# Tuning a minibinder against a PIN domain protein

The target is a PIN domain-containing protein from Methanospirillum, and the sequence here may be one domain of it. The site is largely helical, with aromatic and aliphatic side chains alongside charged ones.

Target sequence: MKNSIIVDTSALIAYFIQSEKKHQCINSYIKTHPKQEWIIVSTVFSEIMTWLRLKVHPRHAIPIGSFLREQCYYHPITPSEDEVTWDIYKTYSDKKWSFTDCSLLAVSKEENVPLILSIDHHFHQMKSFGVTVVPDE

Starting binder, 79 residues: NHIGKVDRIVEKMLKEARENIDEYTFSDLKKMKGIMEALLNFVKDEKVKKEAEKMIKKFEKLIKEFEKLAKKTGIKPNN

Backbone model:
Amino acid sequence: MKNSIIVDTSALIAYFIQSEKKHQCINSYIKTHPKQEWIIVSTVFSEIMTWLRLKVHPRHAIPIGSFLREQCYYHPITPSEDEVTWDIYKTYSDKKWSFTDCSLLAVSKEENVPLILSIDHHFHQMKSFGVTVVPDE
Amino acid sequence: NHIGKVDRIVEKMLKEARENIDEYTFSDLKKMKGIMEALLNFVKDEKVKKEAEKMIKKFEKLIKEFEKLAKKTGIKPNN
Repeated sequence: MKNSIIVDTSALIAYFIQSEKKHQCINSYIKTHPKQEWIIVSTVFSEIMTWLRLKVHPRHAIPIGSFLREQCYYHPITPSEDEVTWDIYKTYSDKKWSFTDCSLLAVSKEENVPLILSIDHHFHQMKSFGVTVVPDE
Repeated sequence: NHIGKVDRIVEKMLKEARENIDEYTFSDLKKMKGIMEALLNFVKDEKVKKEAEKMIKKFEKLIKEFEKLAKKTGIKPNN
């Protein structure tokens, strides 16, 4: 049975760009969990590829995108997961959860993957969905 | 196992850097260094690892040269 973790956009930026203070926390977690498989949801992939091209430089997008597609488990959101995402988004309209955030909750539930790698603390508001956010502070 | 997927990604980055490093900005150097360091956690081939570490050292040297010039002139390195 595979040991899997859903990786959000904030963790990817922290890990690869090294411009953020929280890089060290993400890097330490990854180094202590070398066999853990990264699940890259298509919504996250879209966000990071767009951000790299528009906010950084196109030359950096291909190496990172290739890593995410070839070394990680790339997970296109399913029609069922898309519907659950939309339901979560509508239901929690008082929260500042992005559509991408909601899609990670949907994938976590539908694929039975409770772990999310993130530096975004608002994922802790989502514990009622059965998610665990790492690295833990 | 002998040549992993990440090994090939890093080999392409090394080729691109060898061909284009004279055109890299300060920002490019920092980001290429960081991305290559991050991918090293997944590189399996020791020859690729050593070549990447060598290129990372070259990036570090160039970054320090930019920072030294900025300190002397009072002008921050731009992208």

Binder helix 1 lies against target P63, S66, F67 and E70, while helix 2 stretches from target R59 and H60 to Y15 and F16. All structures and binding changes described here are computational predictions, not experimental observations.

Each candidate mutates the reference, meaning the best binder so far, and is compared with it.

## The two contact helices and the tail

Problem: Binder V6 in helix 1 rests against target F67 and Q71, while binder E37 in helix 2 has no stable target contact. What do V6F and E37G do together?

Solution: Predicted binding is greatly reduced, and the binder cannot be placed reliably. Phenylalanine may crowd its neighbours, or glycine may loosen helix 2. Neither mutation is kept.

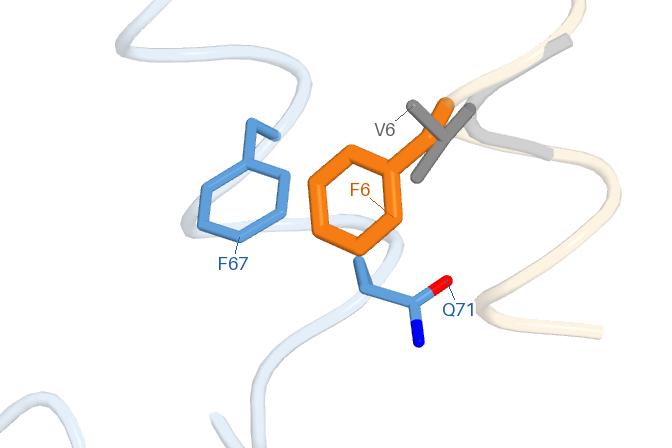
V6F is overlaid on the reference pose near target F67 and Q71, with the old side chain gray, the new one orange and target residues blue. Each close-up shows one of several predicted models, with close polar atoms joined by dashes; the discussion ignores those that don't recur across predictions.

Problem: In helix 2, D28 forms a salt bridge with target R59 and a hydrogen bond to target H60, and I35 touches target H60 and I64. How does D28T with I35M fare?

Solution: This candidate is predicted to bind far more weakly and has no dependable pose. Losing the charge pair or reshaping the hydrophobic contact could each be responsible.

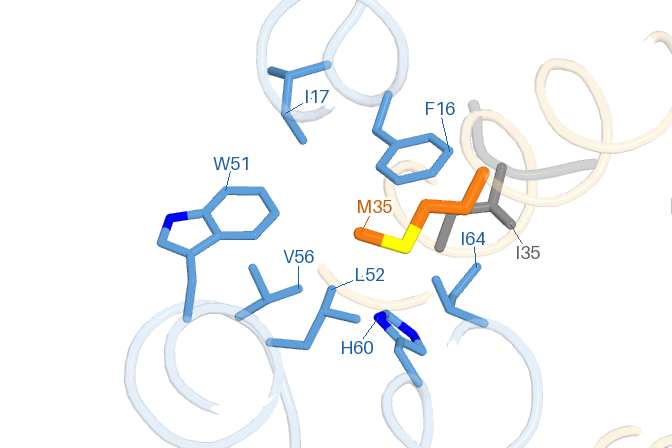
I35M is shown among target residues including F16, H60 and I64.

Problem: K76 and N78, in the binder's terminal loop, make no lasting contact with the target. What follows from K76P with N78D?

Solution: Predicted binding is improved, and this candidate becomes the reference. Neither new residue engages the target steadily, so the contacts do not explain the gain.

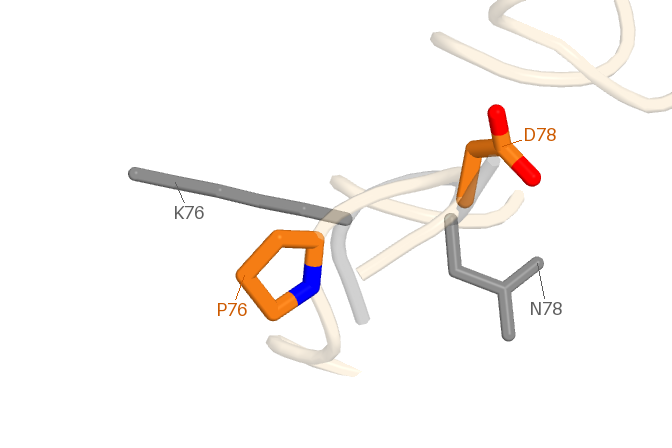
K76P and N78D are shown, with no target residue close enough to draw.

## The polar rim

Problem: K5 in helix 1 lies against target E70 and hydrogen-bonds to its backbone, while binder loop residue Y24 leans on target R59. What is the effect of K5S with Y24L?

Solution: Predicted binding is essentially unchanged, and the reference stays. S5 only grazes target E70 and Q71, L24 hardly reaches target R59, and binder I35 loses a contact it makes with target F16 in the reference. These interactions appear dispensable.

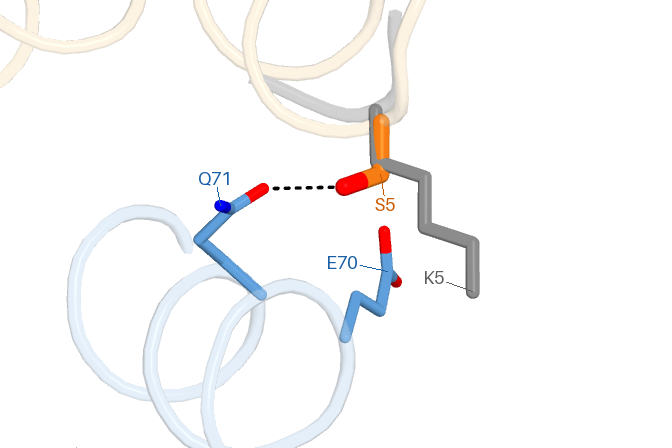
K5S is shown beside target E70 and Q71.

Problem: N41 in helix 2 hydrogen-bonds to target Y15 and N27. What does N41M do?

Solution: The mutation is predicted to be harmless, but is not kept. Methionine instead lies against target I30 and K31, so new nonpolar contact may offset the lost hydrogen bonds.

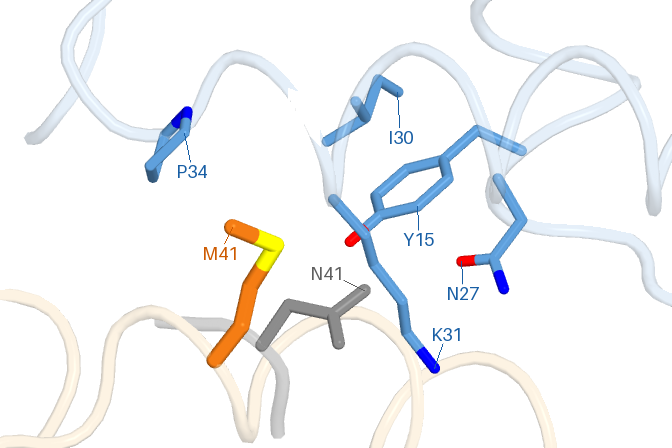
N41M is shown with target Y15, N27, I30, K31 and P34.

Problem: M32 in helix 2 touches target H60, and D78 in the binder's tail has no steady partner on the target. How does M32Q with D78K compare?

Solution: Predicted binding is about unchanged, so the reference stands. Q32 touches target R59 and H60 and hydrogen-bonds to the histidine, suggesting that a polar side chain of similar length fits here. The negative charge at binder position 78 seems unnecessary.

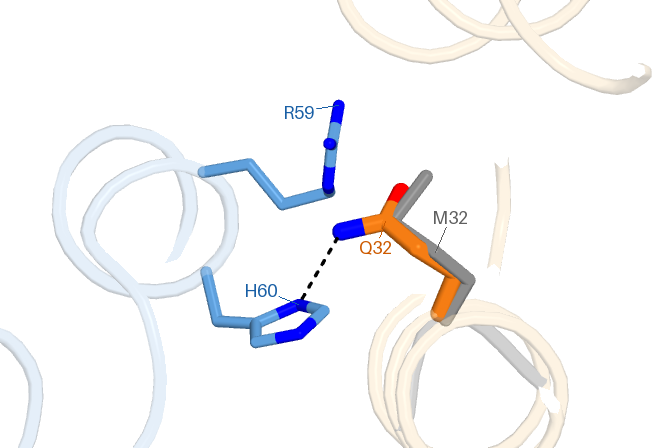
M32Q is shown next to target R59 and H60.

## The aromatic patch

Problem: In helix 2, G34 brushes target F16, and F42 sits against target Y15, W38 and F67. What happens with G34A and F42Y?

Solution: The pair is predicted to be very harmful, leaving the binder's placement uncertain. The added methyl may lack room, or the tyrosine hydroxyl may be buried among rings without a partner.

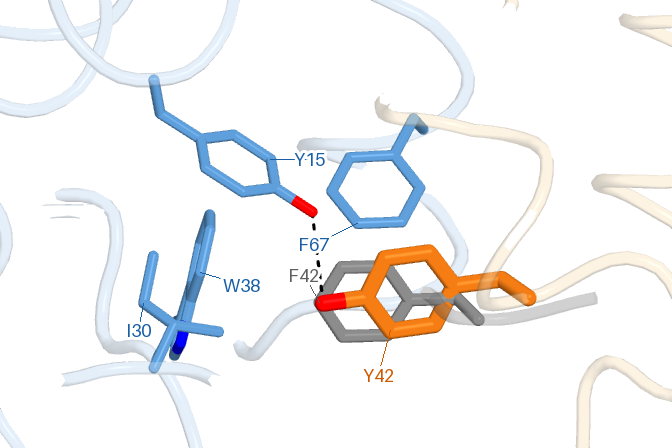
F42Y is shown among target Y15, I30, W38 and F67.

Problem: E16 in helix 1 forms a salt bridge with target R59. A38 in helix 2 nestles against target Y15 and F16, with a backbone hydrogen bond to that tyrosine. What do E16K and A38M do?

Solution: Predicted binding is sharply reduced, and no reliable complex emerges. Lysine could repel target R59, and methionine could overfill the alanine's space, but the two effects are not separated.

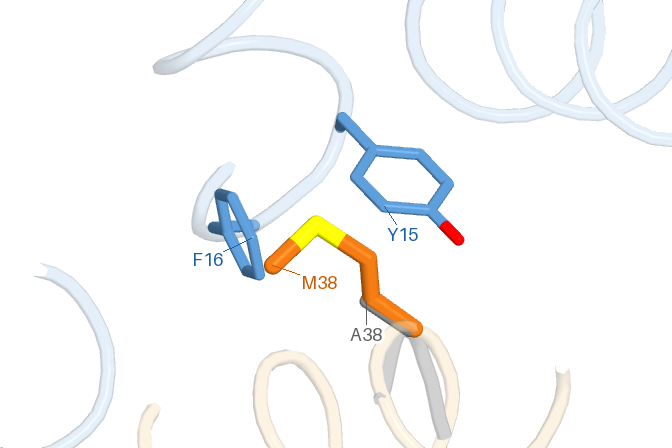
A38M is overlaid on the reference pose beside target Y15 and F16.

Problem: Binder I35 contacts target F16, H60 and I64, and binder A38 contacts target Y15 and F16. How does I35T with A38F fare?

Solution: This candidate is predicted to bind much more weakly, with no trustworthy pose. Threonine brings a hydroxyl into a largely nonpolar setting and phenylalanine adds bulk; either may disrupt the fit.

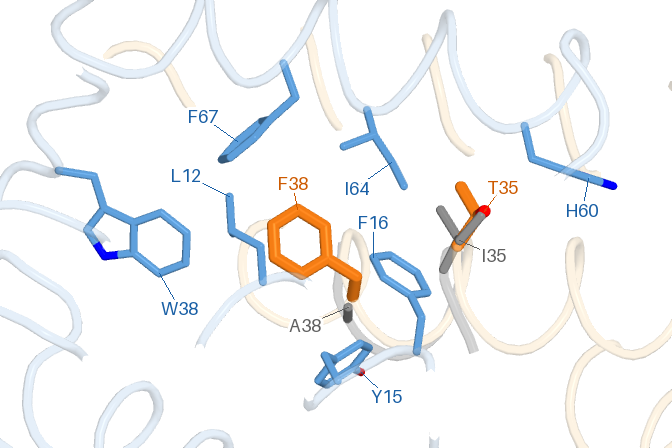
A38F and I35T are shown with target residues including Y15, F16, H60 and I64.

Problem: What does A38W do alone, replacing the binder methyl group that faces target Y15 and F16?

Solution: Predicted binding is greatly reduced, and the binding arrangement is unresolved. Here position 38 is isolated. All three larger replacements accompany large losses, suggesting that helix 2 approaches the target's rings too closely to allow bulk.

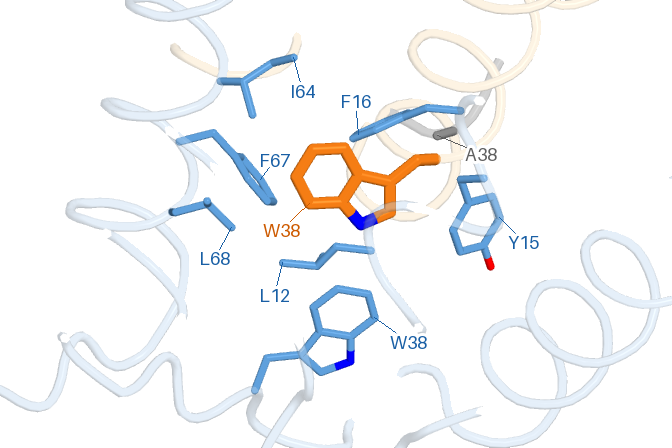
A38W is shown with target residues including Y15, F16 and F67.

## Around target H60 and F67, and the binder's outer surface

Problem: Binder K31 in helix 2 lies against target V56 and H60. What is the effect of K31L?

Solution: The candidate is predicted to bind far more tightly and becomes the reference, retaining K76P and N78D. L31 keeps both contacts and adds target I17. Elsewhere, binder E16 now rests against target R59, and binder I35 loses contact with target F16. Leucine probably suits this nonpolar patch because it covers it without burying a charge.

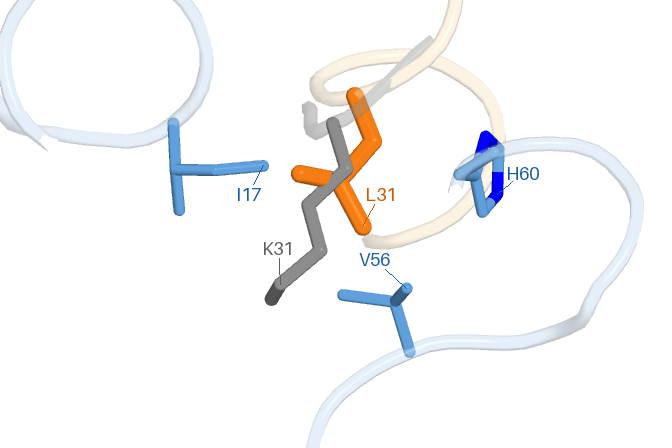
K31L is shown with target I17, V56 and H60.

Problem: L39 in helix 2 touches target F16 and F67. What does L39H do?

Solution: It is predicted to be very harmful. H39 retains both neighbours, touches target P63 and hydrogen-bonds to its backbone. Binder E37 gains a hydrogen bond to target Q18, while binder F42 loses target W38. The new bonds probably cannot repay the cost of placing a polar ring in a hydrophobic core.

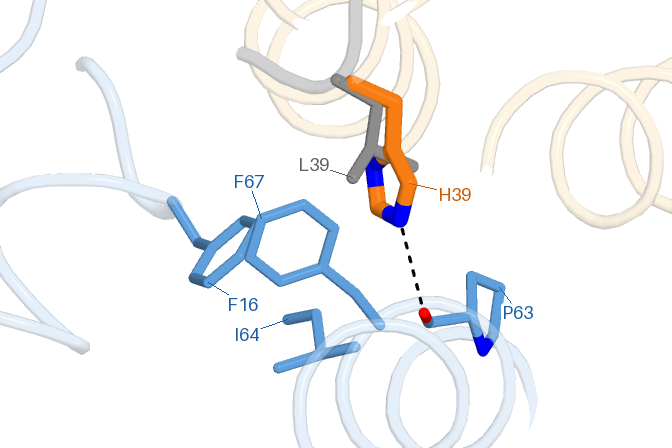
L39H is shown among target F16, P63, I64 and F67.

Problem: E11 in helix 1 has no persistent target contact. Does E11L matter?

Solution: Predicted binding is effectively unchanged, and the mutation is left behind. Leucine finds no steady partner either, so its hydrophobic surface presumably adds nothing to the interface.

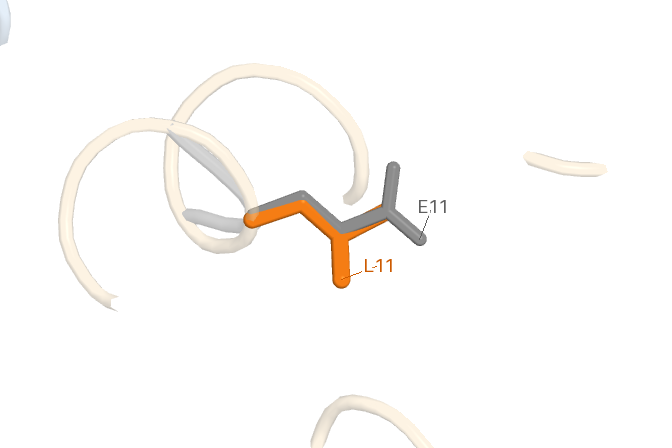
E11L is shown, with no target residue within drawing range.

Problem: Binder I35 sits against target H60 and I64. What happens with I35V, which removes one carbon?

Solution: Predicted binding is strongly reduced. V35 touches target F16 and I64 but no longer H60. Target R59 loses its salt bridge to binder D28 and its contact with binder Y24, pairing with binder E23 instead. Binder Y24 moves to target H60, binder D28 hydrogen-bonds to the backbone of target H57, and binder L39 loses target F16. Isoleucine's shape seems to hold the surrounding contacts in place.

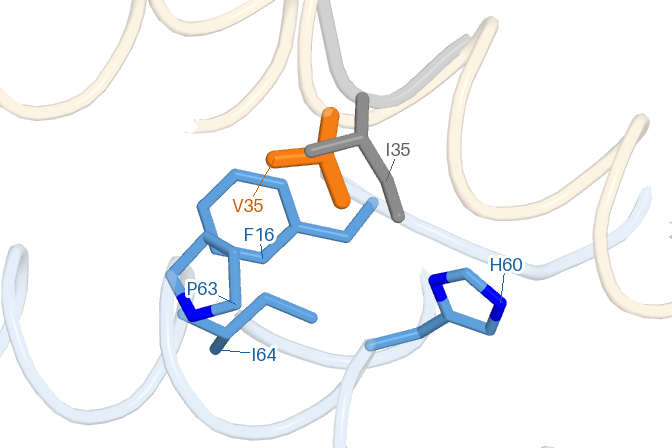
I35V is shown with target F16, H60, P63 and I64.

Problem: Binder M32 and I35 both touch target H60, and I35 also meets target I64. How does M32V with I35L fare?

Solution: The candidate is predicted to bind much more weakly, and its position on the target is unclear. Leucine's different branching may fit poorly at 35, though valine at 32, shorter and less suited to helices than methionine, could also be responsible.

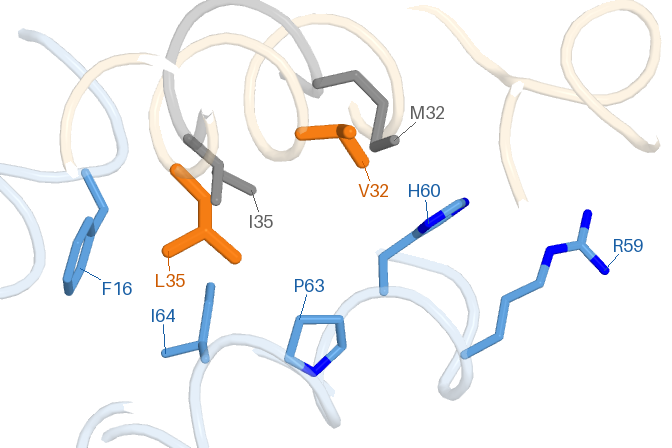
I35L and M32V are shown with target F16, R59, H60, P63 and I64.

Problem: Neither K30 in helix 2 nor L69 in helix 3 holds a steady target contact. What do K30Q and L69E do?

Solution: Together they are predicted to be harmless, and the reference stays. Neither replacement engages the target consistently, which probably explains the tolerance.

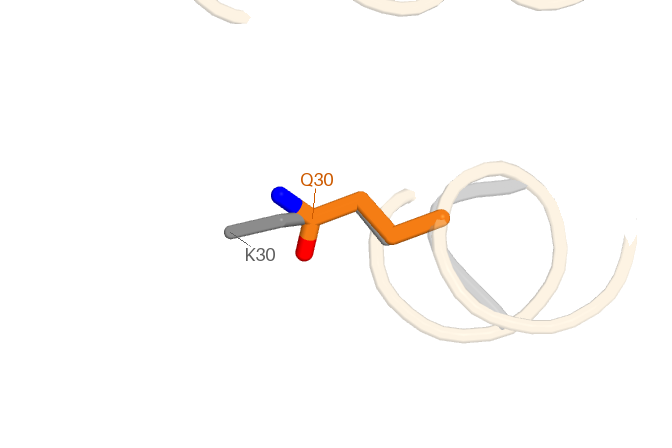
K30Q is shown, with no target residue near enough to include.

Problem: S27 in helix 2 lacks a regular partner on the target. What follows from S27Q?

Solution: Predicted binding is about unchanged, and the mutation is not adopted. The longer glutamine just reaches target K55, apparently too lightly to matter.

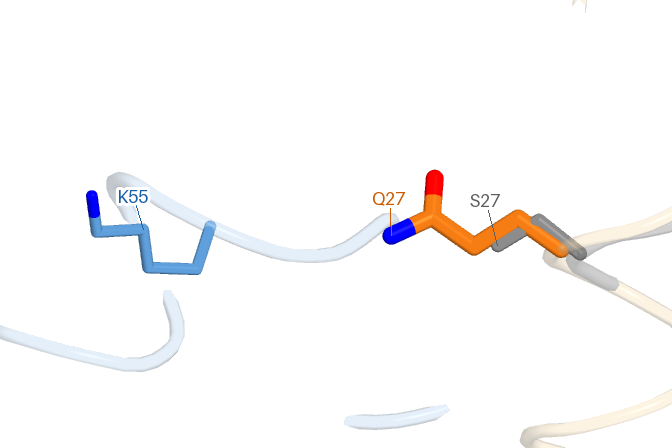
S27Q is shown near target K55.

Problem: Binder I35 contacts target H60 and I64, whereas A70 in helix 3 has no stable target contact. What does I35V do when combined with A70S?

Solution: Predicted binding is greatly reduced. V35 again trades target H60 for F16, and target R59 again exchanges binder D28 and Y24 for E23. Binder Y24 meets target H60, binder L31 gains target L52, and binder E16 stops resting against target R59. Since I35V alone gives a large loss, it probably accounts for this one.

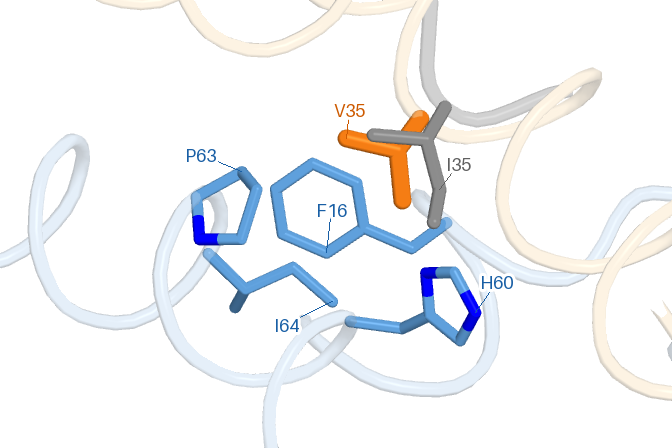
I35V is shown beside target F16, H60, P63 and I64.

## The whole interface

The best design carries K31L, K76P and N78D. It is predicted to bind far more tightly than the starting binder, with a confidently modelled interface.

Final binder: NHIGKVDRIVEKMLKEARENIDEYTFSDLKLMKGIMEALLNFVKDEKVKKEAEKMIKKFEKLIKEFEKLAKKTGIPPDN

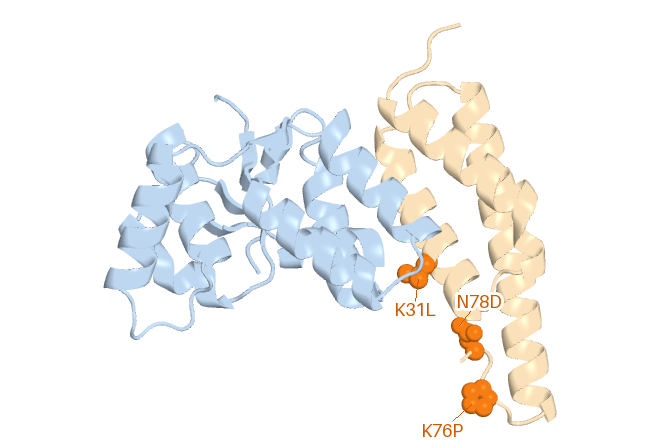
The final complex shows the target in pale blue and the binder in pale orange, with K31L, K76P and N78D as orange spheres.

The predictions favor a closely fitted hydrophobic face on binder helix 2. Single mutations support leucine at 31 against target I17, V56 and H60; isoleucine at 35 against target H60 and I64; a small alanine at 38 against target Y15 and F16; and leucine at 39 against target F16 and F67.

They also favor keeping binder V6, G34 and F42, along with acidic E16 and D28 beside target R59, although that evidence comes only from paired mutations. Binder I9 and M13 cover target P63 but are untested. The tail mutations help as a pair, for unclear reasons.

Binder positions 5, 24 and 41 appear more forgiving, as do 11, 27, 30 and 69, and position 32 accepts glutamine. The predictions argue against bulk at 38, a polar ring at 39, a return to lysine at 31, and even a small change of shape at 35.